The target is the F0F1 ATP synthase subunit delta from Nautiliaceae.

Target sequence: MIVDKYVKALLLSLNENEVVEVYEAVAKLSLVAKEPKFILLVKSPLLTVDEKVDFLSKTAECENSKFKNFLRILIENKRIDLIKEIYKKLYAEVSKMFNTYAGTVIGKVSEDTLKAIEDKLSKEFNATIKLKLKDEDLKGIKVLVDVLDVEIAVVEDRIKQNLIDTIIKAI

Starting nanobody, numbered sequentially along the chain: EVQLVESGGGLVQPGRSLTLSCAASGFPVRDAPMGWYRQAPGKQRELVAAIRGFSTDYADSVKGRFTISRDNAKNSIYLQMNSLRPEDTALYYCAAEDLSRVDEYWGQGTQVTVSS

This is the structural model for those sequences.
């Protein structure tokens, strides 16, 4: 609820060109915020608000004034610890805004097969789906697109030649 | 290894003065936001004084009585406490922030007791 209010306010302040820039900055902060020491340091009363904003802006590699004002609001309201939840909500909203969704295919998959899975999902959801390959020996193939609630897994059996057909049919 | 070691606490009469010292090792105090905190029995830990470069900041309850300072040659910060009151009784901690390593450091504390 409070996260939804922050994300809505941020998006209302940004034009289309700025949305991508600021989204990427929030993503960078969400990643480093997985370290608890990072959050504790940013909440320290030994630092001024300006020092905290400058530190976060440099960490996010974003000097956009609207982004810096958003950071200031979070710090002043003692809500910087919500940055991970803010990223999750922002990612979902930005994905819907551009009808473009990122996903992952895990397993031993050729580039041609990756493209086929991508094309099938894009048609199924009437959207742009962009998949990255995570090359692991999974004994099968797993396809994940989190914002669309897609999780499809097939297990390698003793007859390997049907594994690709199985995942395509399961889409 | 980073260490902060406080000293100078003790038992003192109201109206008297004490100087607390915090010796730092493993990082230069010149470049760090640093300060003194205190925690009285049954109360939350509170910031008493902060020093950042040439700027200082103080809790309202100690303004005009306490002075924080930095000695870069001795790699130390100090808290001069004048006109001490019984309500200044607390365990006093030195703390530092390290933005480059994304870390914070704490001393073990030094006890100040102000009593007749």
């Amino acid at each position: 609820m409070i996260v939804d209010k922050y994300v809505k306010a941020l998006l209302l302040s940004l034009n289309e060109n700025e949305v991508v820039e600021v989204y990427e900055a929030v993503a960078k902060l969400s990643l480093v915020a997985k370290e608890p020491k990072f959050i504790l340091l940013v909440k320290s009363p030994l630092l001024t608000v300006d020092e905290k904003v400058d530190f976060l802006s440099k960490t996010a590699e974003c000097e956009n004034s609207k982004f810096k004002n958003f950071l200031r609001i979070l710090i002043e309201n003692k809500r910087i610890d919500l940055i991970k939840e803010i990223y999750k909500k922002l990612y979902a909203e930005v994905s819907k805004m551009f009808n473009t969704y990122a996903g992952t295919v895990i397993g031993k998959v050729s580039e041609d097969t990756l493209k086929a899975i991508e094309d099938k999902l894009s048609k199924e959801f009437n959207a742009t789906i962009k998949l990255k390959l995570k090359d692991e020996d999974l004994k099968g193939i797993k396809v994940l697109v989190d914002v669309l609630d897609v999780e499809i897994a097939v297990v390698e059996d003793r007859i390997k030649q049907n594994l690709i057909d199985t995942i395509i049919k399961a889409i | 290894e980073v260490q902060l070691v406080e000293s100078g606490g003790g038992l003192v009469q109201p109206g008297r003065s004490l100087t607390l010292s915090c010796a730092a090792s493993g990082f230069p105090v010149r470049d760090a936001p640093m300060g003194w905190y205190r925690q009285a029995p049954g109360k939350q830990r509170e910031l008493v004084a902060a020093i950042r470069g040439f700027s200082t900041d103080y809790a309202d309850s100690v303004k005009g009585r306490f002075t924080i300072s930095r000695d870069n040659a001795k790699n130390s910060i100090y808290l001069q406490m004048n006109s001490l009151r019984p309500e200044d009784t607390a365990l006093y901690y030195c703390a530092a922030e390290d933005l480059s390593r994304v870390d914070e450091y704490w001393g073990q504390g030094t006890q100040v007791t102000v009593s007749s």

All structures and effects on binding described here are computed, and none has been tested by experiment.

The first trial changes the binder's Glu104 to Tyr in CDR3. The starting design has no reliable placement on the target, so the glutamate has no assignable partner. The variant ranks lower, and the start remains the current lead. The tyrosine variant cannot be placed reliably either, leaving no contacts to explain the difference.

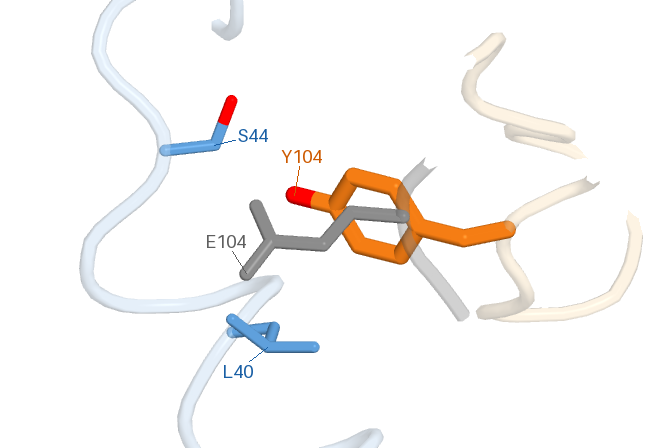
Glu104 to Tyr near target Leu40 and Ser44, with the old side chain in gray, the new one in orange and target residues in blue. Here and below, any dashes link polar atoms that lie close in one sampled model; some don't hold up in repeat predictions, and the text doesn't count them.

Trial 2 changes Glu97 to Ile, also in CDR3 and likewise without known prior contacts. The calculation favors it, and it becomes the current lead. The nanobody now adopts a credible pose, with Ile97 against target Leu41, Leu46 and Leu47. Burying a carboxylate among these leucines would be costly, so a nonpolar side chain probably suits the patch better.

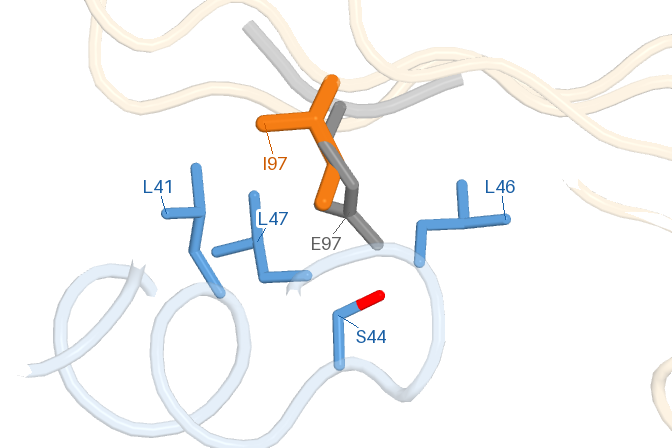
Glu97 to Ile beside target Leu41, Ser44, Leu46 and Leu47.

Trial 3 changes Asp103 to Phe, where CDR3 grazes target Lys37 and Leu41. The ranking is essentially unchanged, and Asp103 stays. Phenylalanine only brushes the same two residues, suggesting that the ring finds little extra surface to bury.

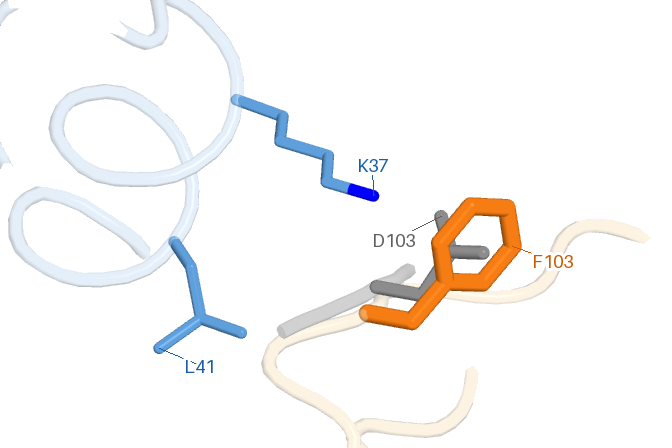
Asp103 to Phe beside target Lys37 and Leu41.

Trial 4 combines Gly35 to Arg in CDR1 with Arg101 to Tyr in CDR3. Gly35 lightly contacts target Leu46, and Arg101 just reaches target Lys37. The pair is predicted to bind far more weakly and is dropped. No dependable pose remains. Arginine may crowd the space beside the target leucine, but the two substitutions cannot be judged separately.

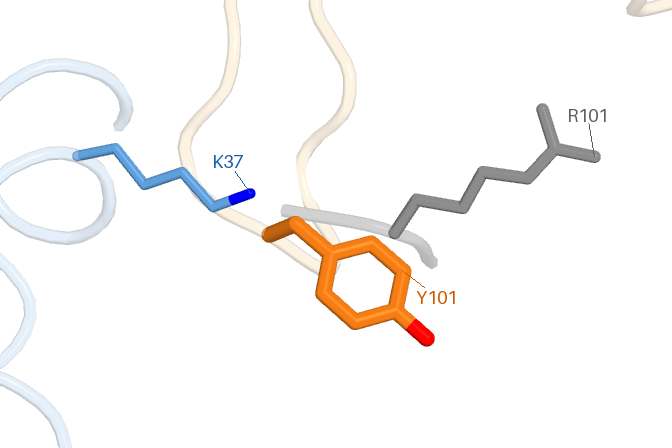
Arg101 to Tyr near target Lys37, with the variant overlaid on the earlier design's pose.

Trial 5 changes Leu99 to Asp at a CDR3 position that rests against target Phe55. It ranks far lower, so leucine is retained. The model no longer settles on a binding arrangement, plausibly because a short, charged side chain gives up nonpolar packing and is poorly accommodated beside the aromatic ring.

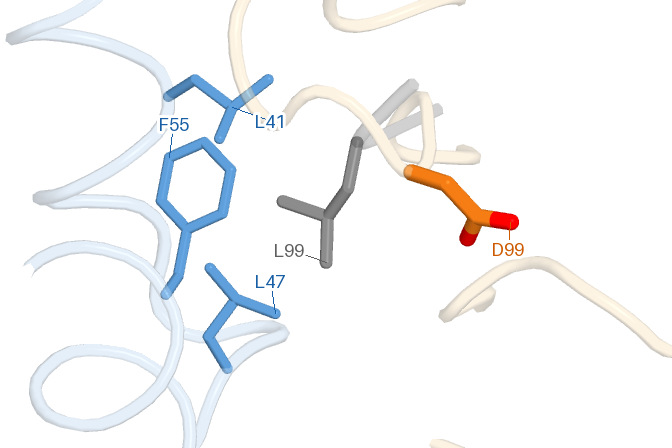
Leu99 to Asp, overlaid on the earlier design's pose, with target Leu41, Leu47 and Phe55.

In trial 6, the substitution is Met34 to Val in CDR1, where methionine has only marginal contact with target Leu46. The calculation strongly disfavors it, and Met34 stays. The variant's placement is uncertain, which the loss of so slight a contact hardly explains. This position usually faces into a nanobody's core, so valine may alter the support beneath the loop.

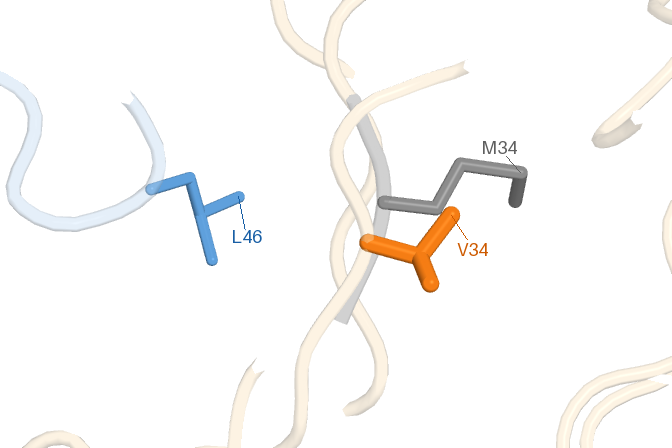
Met34 to Val near target Leu46.

Trial 7 changes Val102 to Ile, enlarging a CDR3 side chain that lies against target Phe38. The variant is predicted to bind more weakly and is set aside. It has no trustworthy pose. Both residues are hydrophobic and beta-branched, so the likely difficulty is fit, with little room for an extra carbon.

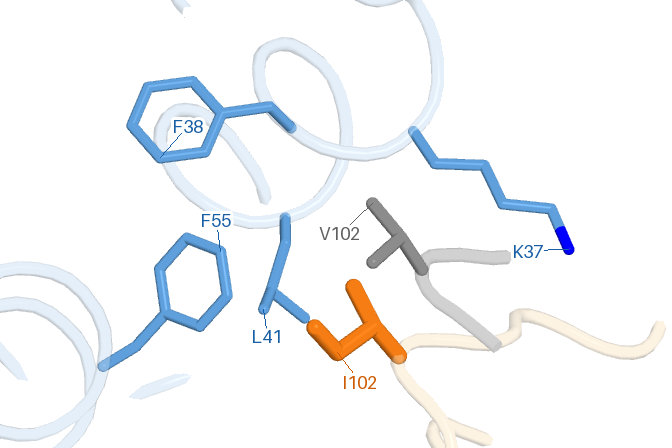
Val102 to Ile with target Lys37, Phe38, Leu41 and Phe55.

Trial 8 changes Arg52 to Tyr in CDR2. The arginine lies along target Glu51 and forms a salt bridge with it. This variant ranks far below the current lead, which keeps Arg52. Its contacts cannot be assigned with confidence, but neutral tyrosine cannot reproduce the charge pair, and that loss is a likely cause.

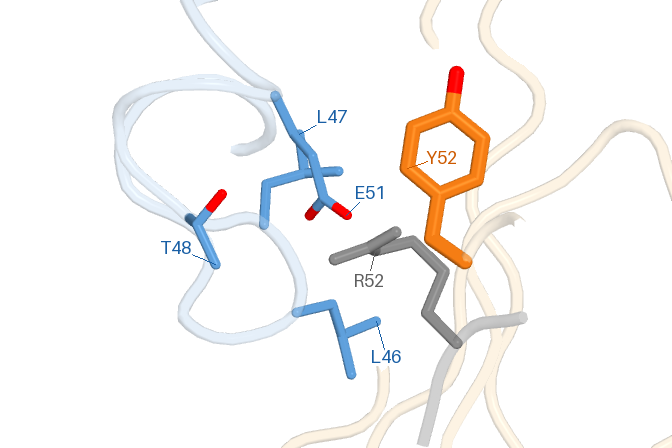
Arg52 to Tyr with target Leu46, Leu47, Thr48 and Glu51.

Trial 9 changes Pro33 to Ile in CDR1, where proline sits against target Leu47. The variant is predicted to bind more tightly and becomes the current lead, carrying Ile97 with it. Ile33 meets both Leu46 and Leu47 of the target. The framework contacts also shift: the binder's own Leu47 gains packing against target Leu46, while binder Tyr37 loses its packing against target Pro45 and Leu46. Fuller coverage of the leucine patch by Ile33 probably helps outweigh those losses.

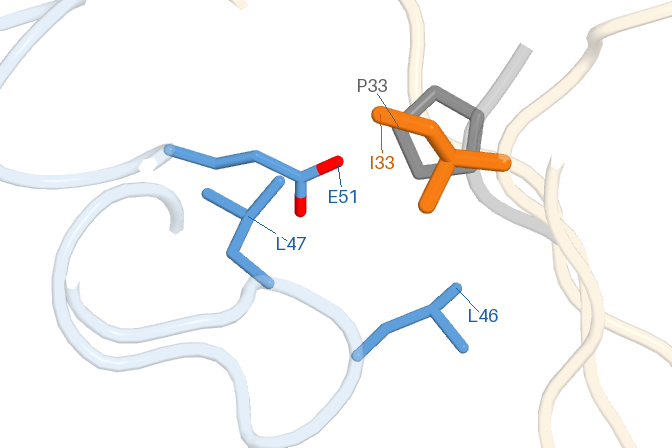
Pro33 to Ile beside target Leu46, Leu47 and Glu51.

Trial 10 pairs Ala50 to Ile in CDR2 with Glu104 to Tyr in CDR3. Ala50 skims target Leu46, and in the current lead Glu104 makes a hydrogen bond to target Ser44. The combination is strongly disfavored by the calculation and is not kept. It yields no reliable complex. Crowding at position 50, loss of the glutamate's hydrogen bond, or both could be responsible. Tyr104 alone also ranks lower in trial 1, though in a different background.

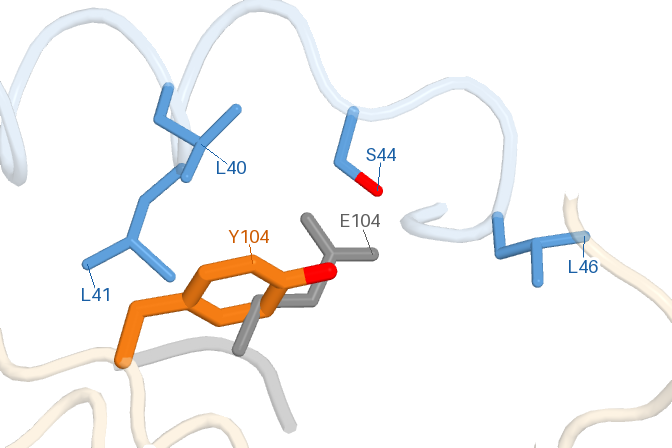
Glu104 to Tyr with target Leu40, Leu41, Ser44 and Leu46.

Trial 11 changes Leu99 to Ile in CDR3, where leucine now contacts both target Leu47 and Phe55. Predicted binding is far weaker, and Leu99 is again retained. The pose becomes uncertain even though size and hydrophobicity are preserved. Taken with the aspartate result, this suggests that the site depends on leucine's shape, which branches farther from the backbone than isoleucine does.

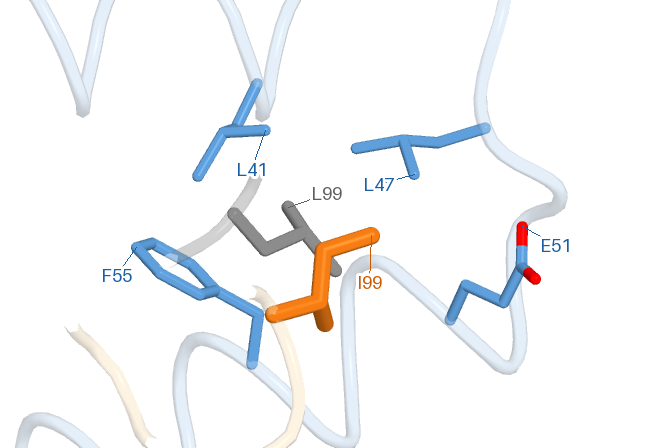
Leu99 to Ile with target Leu41, Leu47, Glu51 and Phe55.

Trial 12 repeats Met34 to Val, now next to Ile33, with methionine still only grazing target Leu46. It ranks far lower and is discarded. Again there is no convincing placement, so the new neighbor apparently does not relieve the need for methionine.

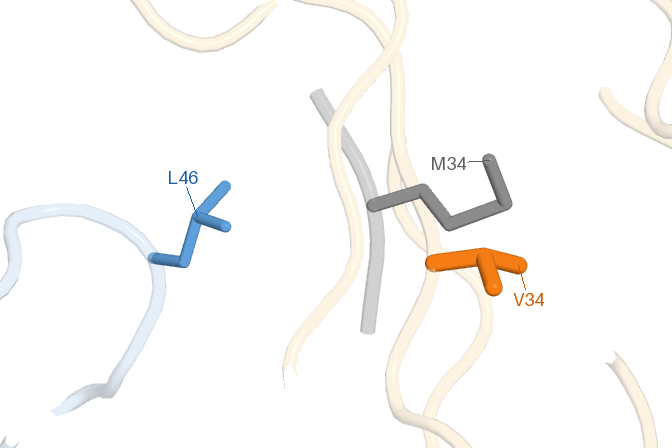
Met34 to Val beside target Leu46.

Trial 13 changes Gly53 to Pro in CDR2, at a position with no consistent target contact. The variant ranks higher, and Pro53 joins Ile33 and Ile97 in the current lead. Proline makes no consistent contact either, so direct interactions do not explain the gain. Its ring restricts the backbone and may steady the loop that presents the binder's Arg52.

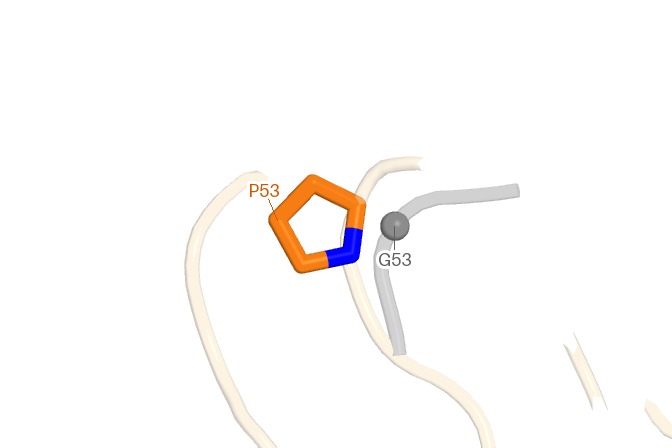
Gly53 to Pro, with no target residue close enough to be drawn.

Trial 14 changes Met34 to Phe, putting an aromatic ring at the CDR1 position that lightly touches target Leu46. The calculation strongly disfavors it, leaving the current lead in place. No reliable contacts emerge. With both smaller valine and bulkier phenylalanine ranking far lower, methionine's flexible, unbranched shape may be what the local fold needs.

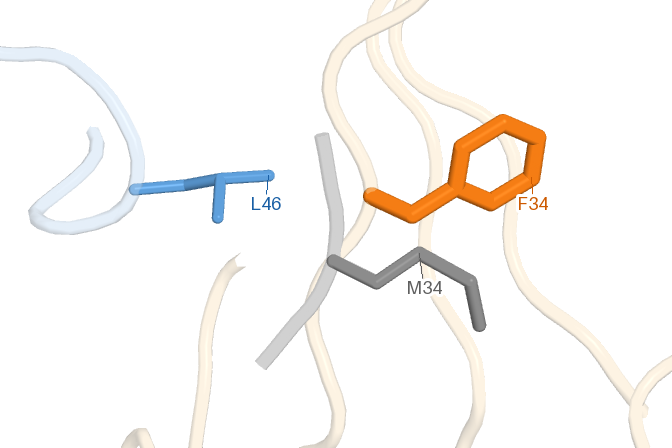
Met34 to Phe near target Leu46.

Trial 15 changes the neighboring Gly35 to Asn, another point of faint contact with target Leu46. The variant is predicted to bind far more weakly, so glycine stays. The model cannot place it securely. This single substitution supports the idea from trial 4 that position 35 has little room for a side chain, although asparagine and arginine are both polar and could also be unwelcome beside leucine.

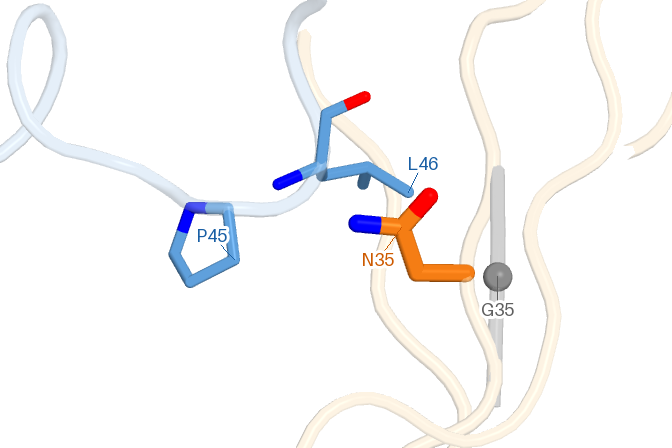
Gly35 to Asn, overlaid on the earlier design's pose, with target Pro45 and Leu46.

Trial 16 combines Pro28 to Ile in CDR1 with Asp103 to Glu in CDR3. Pro28 has no persistent target partner, while Asp103 now forms a salt bridge with target Lys37. The pair is favored by the calculation and becomes the current lead. Ile28 likewise lacks a lasting contact, and Glu103 keeps the salt bridge. The longer acid may reach the lysine more comfortably, or replacing proline may relax CDR1, but neither substitution can be credited alone.

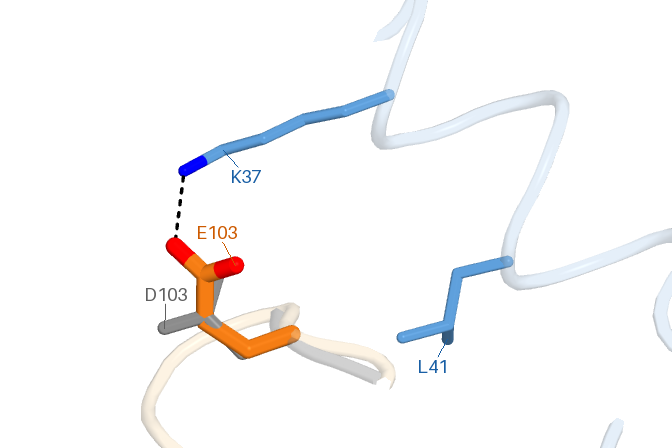
Asp103 to Glu beside target Lys37 and Leu41.

The best design overall carries Pro28 to Ile, Pro33 to Ile, Gly53 to Pro, Glu97 to Ile and Asp103 to Glu. It ranks far higher than the start, and its interface is predicted with moderate confidence.

Final sequence: EVQLVESGGGLVQPGRSLTLSCAASGFIVRDAIMGWYRQAPGKQRELVAAIRPFSTDYADSVKGRFTISRDNAKNSIYLQMNSLRPEDTALYYCAAIDLSRVEEYWGQGTQVTVSS

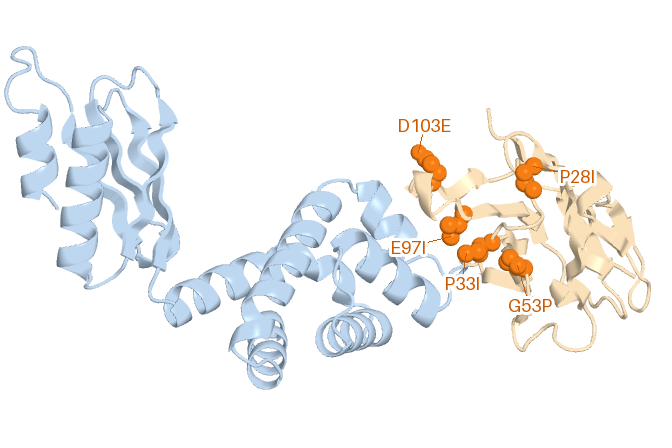
The final complex, with the target in pale blue, the binder in pale orange and side chains that differ from the start as orange spheres.

The predictions favor a binder that covers the target's nonpolar surface with closely fitted aliphatic side chains. Binder Ile97 meets target Leu41, Leu46 and Leu47, and Ile33 adds coverage of the latter two. Binder Leu99 spans target Leu47 and Phe55, Val102 rests against target Phe38, and the framework's Leu47 lies against target Pro45 and Leu46. Shape appears to matter alongside hydrophobicity, since isoleucine ranks higher at binder positions 33 and 97 but lower at 102 and far lower at 99.

Around that center, the predictions favor complementary polar partners. Binder Arg52 pairs with target Glu51, and an acid at 103 pairs with target Lys37, although the neutral result for Phe103 in an earlier lead makes that charge look less essential. Binder Tyr37 and Glu104 make hydrogen bonds to target Ser44, while Tyr37 and Arg52 also bond to the backbone of target Leu46. Away from direct contact, proline is favored at binder position 53.

The calculations argue against placing an acid at binder position 97 or 99, giving up the positive charge at 52, or putting tyrosine at 104. They also favor keeping Met34 and Gly35: both touch the target only lightly, yet every tested variant that alters either one ranks far lower.